The target is the bacterial metallopeptidase ImmA.

Target sequence: MWIDEVVTGLLDLYATKDVYELYEALEISIVYLEEDSILLQGHDALYNRNYLDREVVFLRGGLSLEYERFILAHELGHALLHTHLVSNTFHSLTNLDKLEKQASYFAVRLLDVKLDSIALEGFTIEQIASTLELPMECLEIIREMEEGYGLNP

Starting binder sequence: HRRRRFSSREEAIREAIALADRLLRRARGDPDRFRRAARIAIELLFEVVFGNDEPIEILRRLLRQ

Predicted complex (target, then binder):
Amino acid sequence: MWIDEVVTGLLDLYATKDVYELYEALEISIVYLEEDSILLQGHDALYNRNYLDREVVFLRGGLSLEYERFILAHELGHALLHTHLVSNTFHSLTNLDKLEKQASYFAVRLLDVKLDSIALEGFTIEQIASTLELPMECLEIIREMEEGYGLNP
Amino acid sequence: HRRRRFSSREEAIREAIALADRLLRRARGDPDRFRRAARIAIELLFEVVFGNDEPIEILRRLLRQ
Repeated sequence: MWIDEVVTGLLDLYATKDVYELYEALEISIVYLEEDSILLQGHDALYNRNYLDREVVFLRGGLSLEYERFILAHELGHALLHTHLVSNTFHSLTNLDKLEKQASYFAVRLLDVKLDSIALEGFTIEQIASTLELPMECLEIIREMEEGYGLNP
Repeated sequence: HRRRRFSSREEAIREAIALADRLLRRARGDPDRFRRAARIAIELLFEVVFGNDEPIEILRRLLRQ
């Protein structure tokens, strides 16, 4: 899948898949906002690219570390896969349209999110989402990947 | 030595966030004013993150435009 090649390319170029190290290497600034931030308009993050191609992700404060990492990886997916298509947009982990699915698939691959089927046996999808601190919609993407149904460009 | 204090850059960013929040609160209830305030808030934060000017001076300049 072409998104897998992008993730591999990042590892080849920067010798890391750590999302914070990649943000630093790519010069994308993270700005932490208050939990009740009005600027975010109810979303967890806002990606912006200005006229000089400077990039900032404005991120809701107080998120769990795992949720924050997933949001940052998701936004990095937009920055790399959808350059200039989504330059000044709010993005959502619960949105299942094509571009959002691609960014979430990128995040799953970058973070090496894996569902240990033995350890999670008997859990509902809701229990798994709570344990991993991810939206249920992202788990649907992971399940589709494991069943051999991939995301097509 | 400022182990428990933010750096001057982090303090400037925190001040800019507070200014942005105040601007947006004043614009709540009017969609056109809110949209304009959000644009100003984002530009203020960009200039503080990537520059060295004082947040209040940047905001004053942006409001005159």

All structures and binding effects described here are predicted by computation, and none has been measured.

Problem: The first design makes L45→K + F50→M. The binder's L45 rests against the target's F58, and its F50 against the target's R54 and V56. Is the binder predicted to hold on more firmly?

Solution: No, far less firmly, and no reliable bound arrangement emerges. A charged lysine probably suits the greasy F58 poorly, though the loss of the F50 ring may matter too.

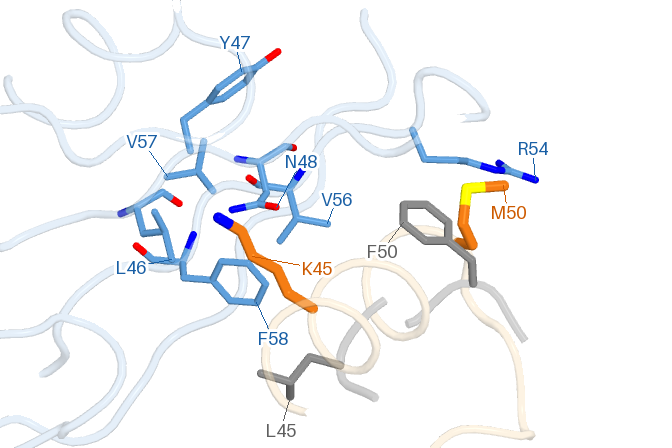
L45→K + F50→M overlaid on the earlier pose, with old side chains in gray, new ones in orange, and target residues including R54, V56 and F58 in blue. These views use one predicted model apiece and draw its polar contacts as dashes; the description keeps to bonds found in a majority of the models.

Problem: Neither binder glutamate in E43→N + E47→A has a lasting contact with the target. What is the expected outcome relative to the best design so far?

Solution: Binding is likely much impaired. The new residues also stay clear of the target. The binder's F46 leaves the target's F58, while its D21 and R25 gain hydrogen bonds to the target's backbone. These shifts do not explain so large a drop.

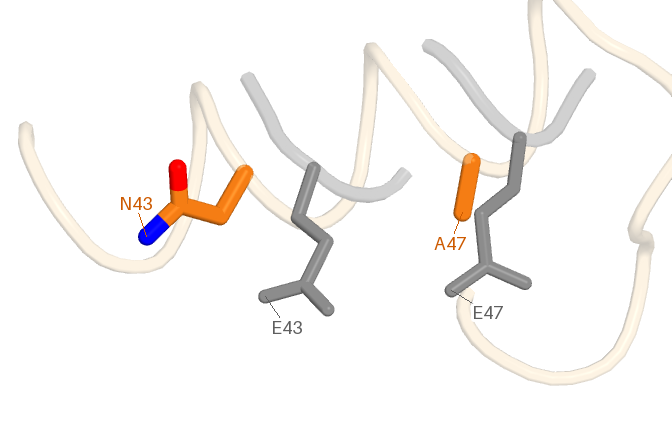
E43→N + E47→A, with no target residue near enough to draw.

Problem: Consider I17→Q + L24→H + L45→Q + F46→A. In that order, the old residues touch the target at L33, at I38 and L39, at F58, and across N48, N50, R54, V56 and F58. How does the modelled interaction change?

Solution: It is greatly diminished, with no dependable placement on the target. Three nonpolar side chains turn polar against a greasy surface, a plausible cause, but no single change can be blamed.

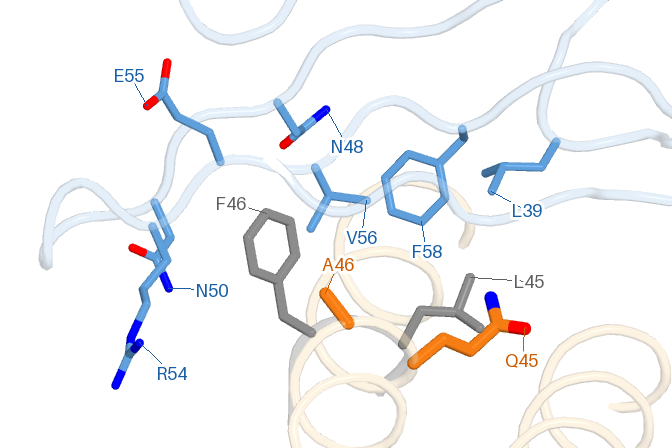
F46→A and L45→Q overlaid on the earlier pose, near target residues N48, V56 and F58.

Problem: The binder's L24 lies against the target's I38 and L39, and its R25 against I38. If L24→M + R25→G were the only difference, would predicted binding remain the same?

Solution: No, it would decrease. Methionine keeps both contacts and reaches the target's Q41, and the binder's D21 gains hydrogen bonds to the target's S37 and I38 backbone. Glycine, however, only grazes I38. It also tends to destabilize helices, which may outweigh the gains.

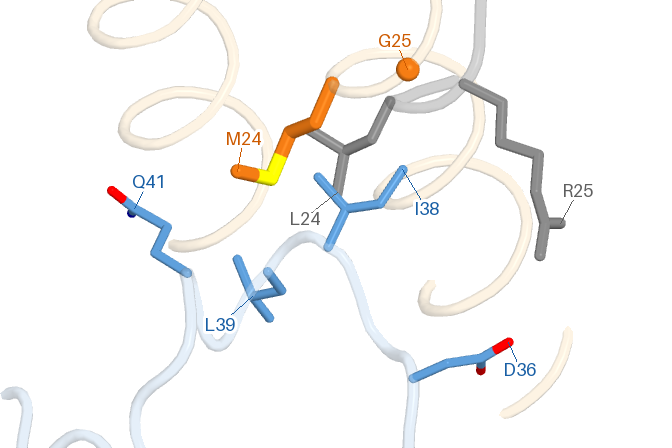
L24→M + R25→G beside target residues D36, I38, L39 and Q41.

Problem: Take I17→W + L24→Q + F46→E + V49→Y. The old residues meet, respectively, the target's L33, its I38 and L39, its strand surface around V56, and, lightly, its S29 and V31. Is the binder expected to lose grip?

Solution: Yes, badly, and the model finds no convincing complex. Two bulky rings, a polar group and a charge arrive together, so crowding and lost nonpolar contact are both possible.

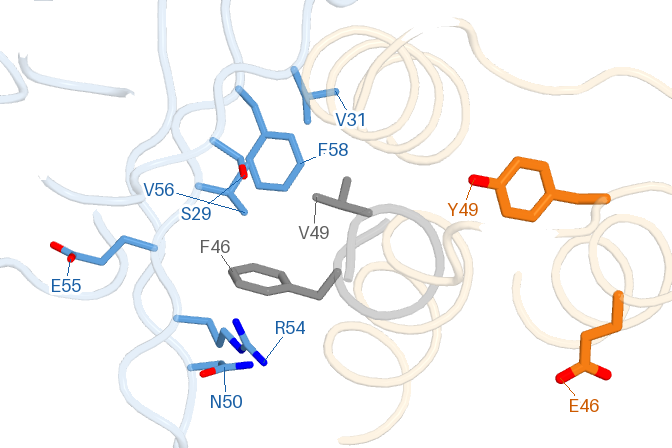
F46→E and V49→Y overlaid on the earlier pose, near target residues S29, V31, R54 and V56.

Problem: In I17→R + R28→M + A41→Y + F46→W, the old residues touch the target's L33, I38, L39 (faintly) and the strands around V56, respectively. Is a firmer hold predicted?

Solution: No, a far weaker one, with no trustworthy binding position. Tyrosine and tryptophan may be too large for these sites, and arginine brings a charge beside the target's L33.

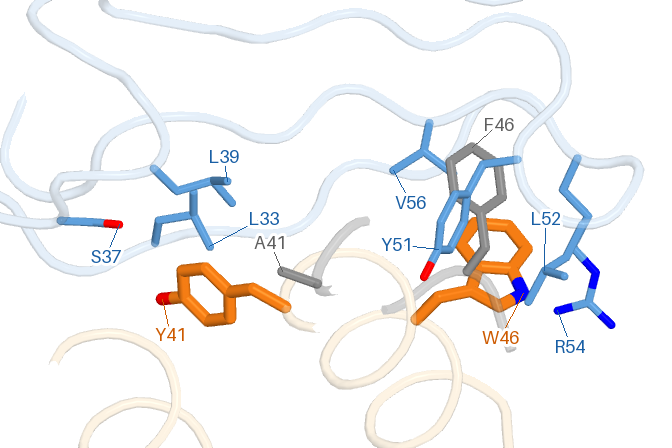
F46→W and A41→Y with target residues including L39, R54 and V56.

Problem: The binder's F34 contacts the target's I38 and Q41, and its I42 contacts the target's L39 and N48. What outcome is expected from F34→W + I42→S?

Solution: Binding is likely much impaired. Tryptophan keeps the old partners, but serine abandons both of its own and touches the target's F90 instead. The binder's A20 gains the target's L39, while its F46 loses F58. A small polar residue at 42 probably leaves this nonpolar patch poorly covered.

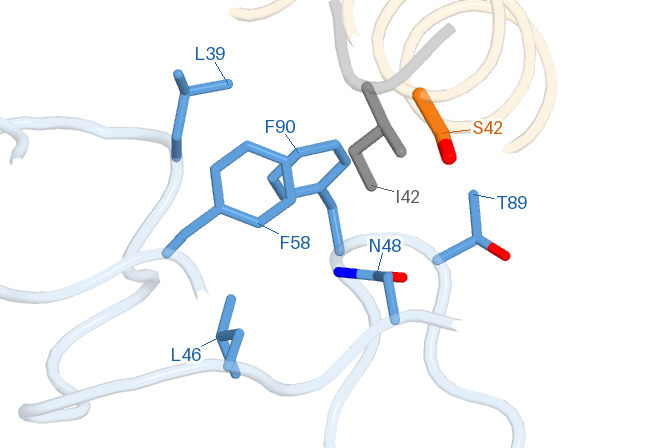
I42→S among target residues L39, N48, F58 and F90.

Problem: This design makes F34→L + A41→I + L45→M + F50→Y. The old residues meet the target at I38 and Q41, at L39 (slightly), at F58, and at R54 and V56, respectively. What happens to the predicted interaction?

Solution: It is greatly diminished, and no credible complex forms. The replacements are all largely nonpolar, which suggests that shape matters here as well as greasiness.

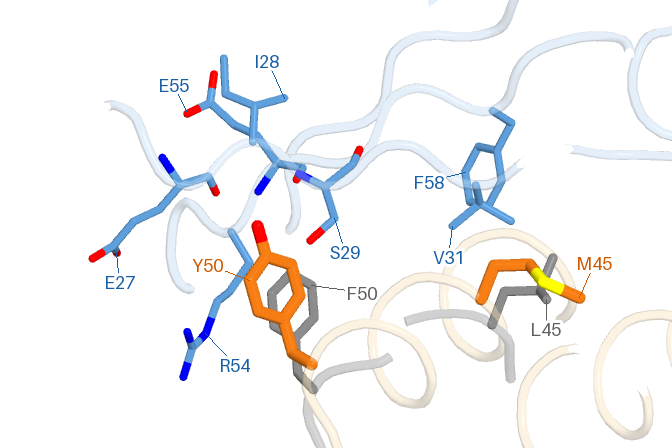
F50→Y and L45→M overlaid on the earlier pose, near target residues V31, R54 and F58.

Problem: The binder's R28 leans on the target's I38, and its I42 on the target's L39 and N48, while its R39 and E47 make no regular contact. With R28→E + R39→P + I42→M + E47→A, would computed binding stay the same?

Solution: No, it would increase, and this becomes the best design so far. E28 still touches the target's I38, and M42 spans the target's L39 and F58, although the binder's F46 lets go of F58. The binder's A20 gains the target's L39, and its D21 hydrogen-bonds to the target's S37 and I38 backbone. Flexible methionine may bridge the two greasy residues well, but the four changes share the credit.

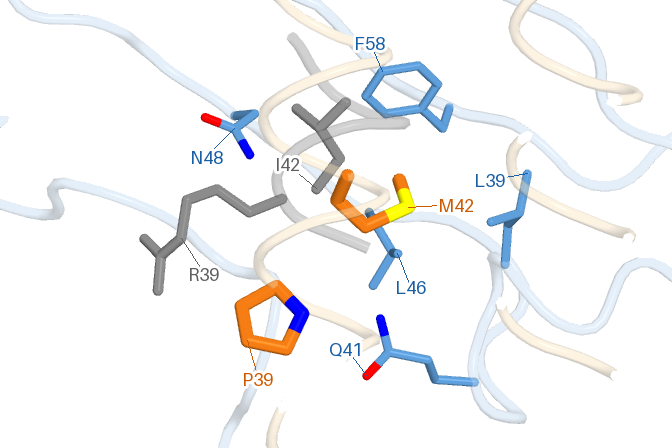
I42→M and R39→P near target residues L39, Q41, N48 and F58.

Problem: The binder's I13 just brushes the target's V31, and its F46 covers the target's N48, N50, R54 and V56. Would I13→T + F46→Y loosen the predicted grip?

Solution: No, the grip stays about the same, and the changes are not kept. Threonine still only brushes V31. Tyrosine retains the ring's contacts and adds hydrogen bonds to the target's N50 and the backbone of N50 and R54. These may merely replace bonds to water.

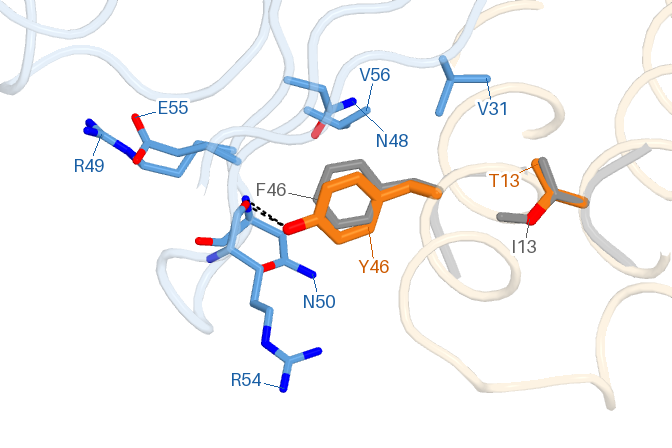
F46→Y + I13→T with target residues including V31, N50, R54 and V56.

Problem: The binder's D21 hydrogen-bonds to the target's S37 and I38 backbone and touches L39. Its F46 covers the target's N48, N50, R54 and V56. Is D21→E + F46→A predicted to hold on more firmly?

Solution: Yes, and both changes join the best design so far. E21 gives up the backbone bond but keeps the one to S37 and lies along the target's I38 and L39. A46 sits against the target's N48 and F58. The binder's E43 gains a hydrogen bond to N48 and its F50 reaches the target's N50, though its R25 loses a bond to the target's D36 backbone. Removing the ring may let the helix settle closer, but neither change is tested alone.

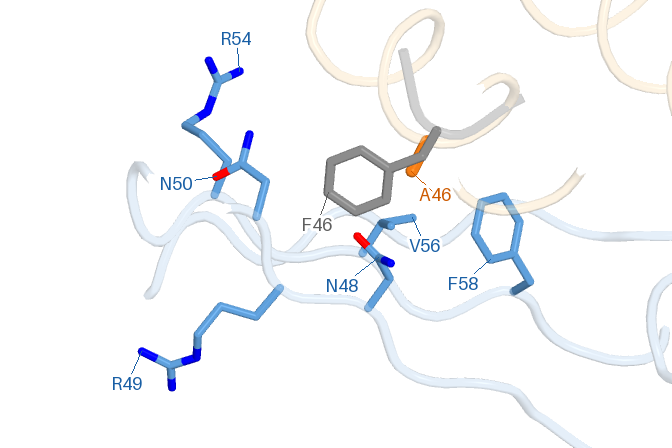
F46→A beside target residues N48, N50, V56 and F58.

Problem: The binder's L24 touches the target's I38 and L39, while its R64 stays away from the target. What is the expected outcome of L24→A + R64→D?

Solution: Binding is likely comparable, so nothing is carried forward. A24 reaches only I38, D64 makes no lasting contact, and the binder's E21 slips off I38. The binder's R25 gains a salt bridge and a backbone hydrogen bond with the target's D36, which may compensate.

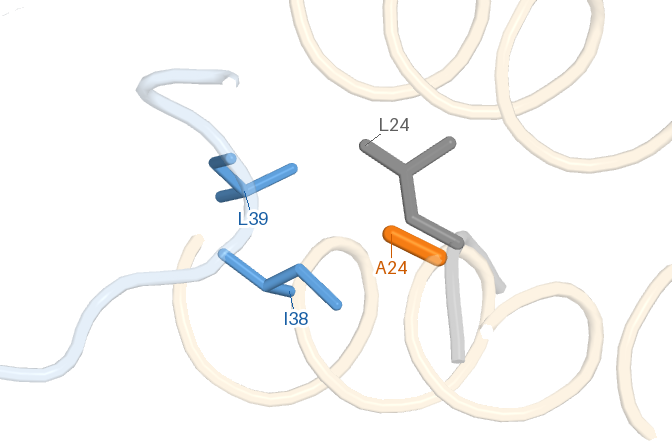
L24→A next to target residues I38 and L39.

Problem: Of the binder residues in A18→R + L24→A + G29→S + A47→R, only L24 regularly touches the target, at I38 and L39. How is the modelled interaction altered?

Solution: It is essentially unaltered, and the changes are dropped. A24 again keeps only I38. The binder's R25 pairs with the target's D36 and its M42 reaches the target's L46, while its E43 loses the bond to N48. A large side chain at 24 appears dispensable in this setting.

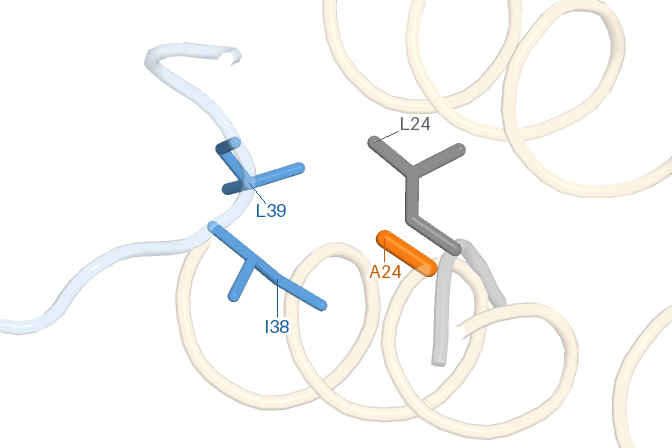
L24→A with target residues I38 and L39.

Problem: Now take A18→R + L24→A + R35→P + M42→I. The binder's A18 and R35 lack steady contacts, its L24 meets the target's I38 and L39, and its M42 meets L39 and F58. Would predicted binding remain the same?

Solution: No, it would decrease. I42 touches the target's L46 and F58 but not L39, which A24 also leaves, and the binder's F34 loses the target's I38 and Q41. The first two changes were tolerated in the previous design, so suspicion falls on the shorter, branched isoleucine or on proline distorting the helix beside F34.

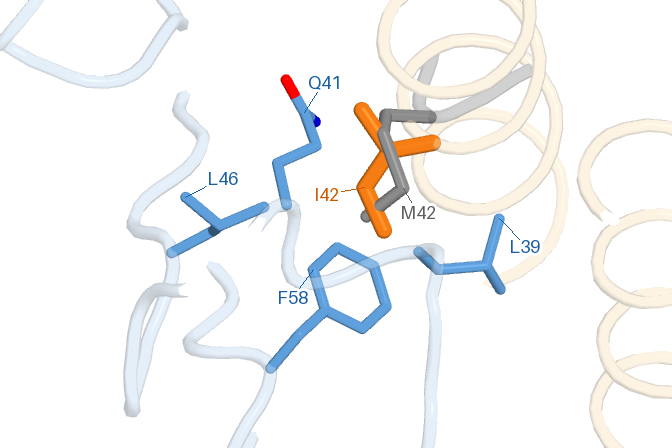
M42→I among target residues L39, Q41, L46 and F58.

Problem: In E28→N + L45→Q + V49→K + F50→L, the old residues touch the target at I38, at F58, at V31, V56 and F58, and at N50, R54, E55 and V56, respectively. Is the binder expected to lose grip?

Solution: Yes, severely, and the model cannot place it with confidence. Glutamine and lysine facing the target's valines and F58 probably cost much of the nonpolar contact.

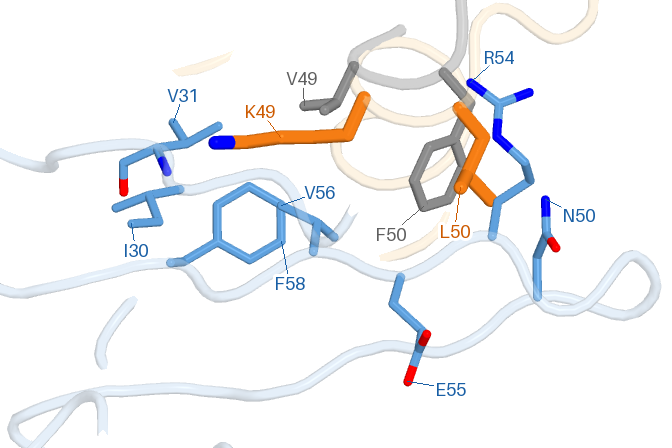
F50→L and V49→K overlaid on the earlier pose, near target residues V31, V56 and F58.

Problem: Among the binder residues in F34→L + N52→D + P55→A + R60→Y, only F34 has regular partners, the target's I38 and Q41. Is a firmer hold predicted?

Solution: No, it is about as firm as before, and the changes are not adopted. L34 only skims Q41, and the binder's E43, A46 and V49 each lose a contact. Its D52 hydrogen-bonds to the target's Y51, which its A47 and F50 also touch, perhaps balancing the losses.

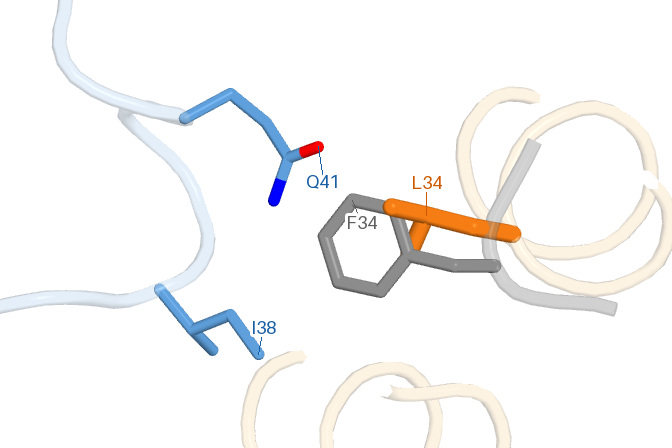
F34→L beside target residues I38 and Q41.

Problem: The binder's E21 bonds to the target's S37 and touches I38 and L39. Its E28 meets the target's I38, its A38 meets Q41, and its I58 has no steady partner. What outcome is expected from E21→D + E28→R + A38→I + I58→T?

Solution: Binding is likely much impaired. D21 and R28 scarcely reach the target's I38. The new isoleucine keeps the target's Q41, but the binder's F34 loses it. Aspartate at 21 bonded well in earlier designs, so the added bulk at 38 may be pushing the binder away, though this is not isolated.

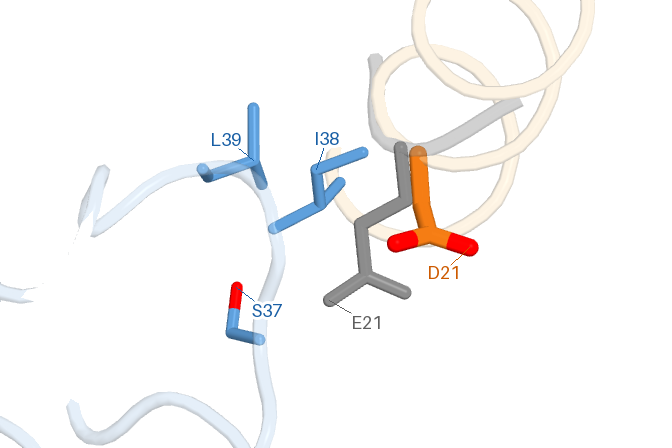
E21→D near target residues S37, I38 and L39.

The best design overall carries D21→E + R28→E + R39→P + I42→M + F46→A + E47→A. It has a confidently modelled interface and is predicted to bind far better than the starting design.

Final binder sequence: HRRRRFSSREEAIREAIALAERLLRRAEGDPDRFRRAAPIAMELLAAVVFGNDEPIEILRRLLRQ

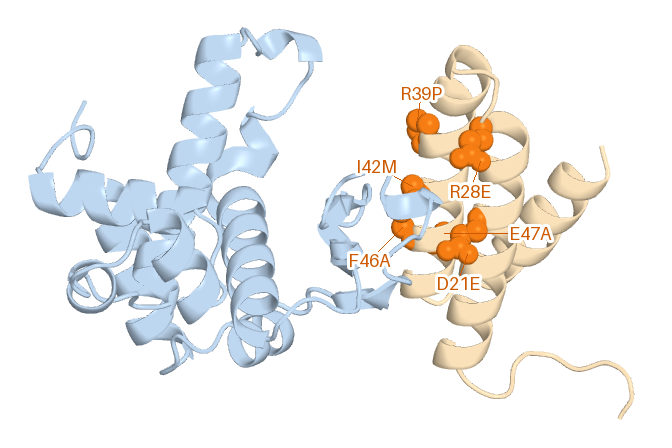
The whole final complex, with the target in pale blue, the binder in pale orange and the side chains that differ from the start as orange spheres.

The predictions favor a binder whose two helices cover a mostly nonpolar surface. Against the target's strands, they favor leucine at binder position 45, valine at 49 and phenylalanine at 50, together covering the target's V31, V56 and F58, with isoleucine at 17 on the target's L33. Every design that alters these fares far worse, though always with several changes at once. Position 42 does best with methionine, bridging the target's L39 and F58. Position 46 needs no ring, as alanine serves when accompanied by glutamate at 21.

Around the target's S37, I38 and L39, the favored arrangement has the binder's E21 hydrogen-bonding to S37, with A20, L24, R25, E28 and F34 supplying nonpolar contact. Positions 24 and 34 can each tolerate a smaller side chain. The binder's E43 adds a hydrogen bond to the target's N48.

The predictions argue against polar or charged residues at binder positions 17, 42, 45 and 49, glycine at 25, and added bulk at 38 or 41, although each warning rests on combined changes. Extra hydrogen bonds do not by themselves promise better predicted binding.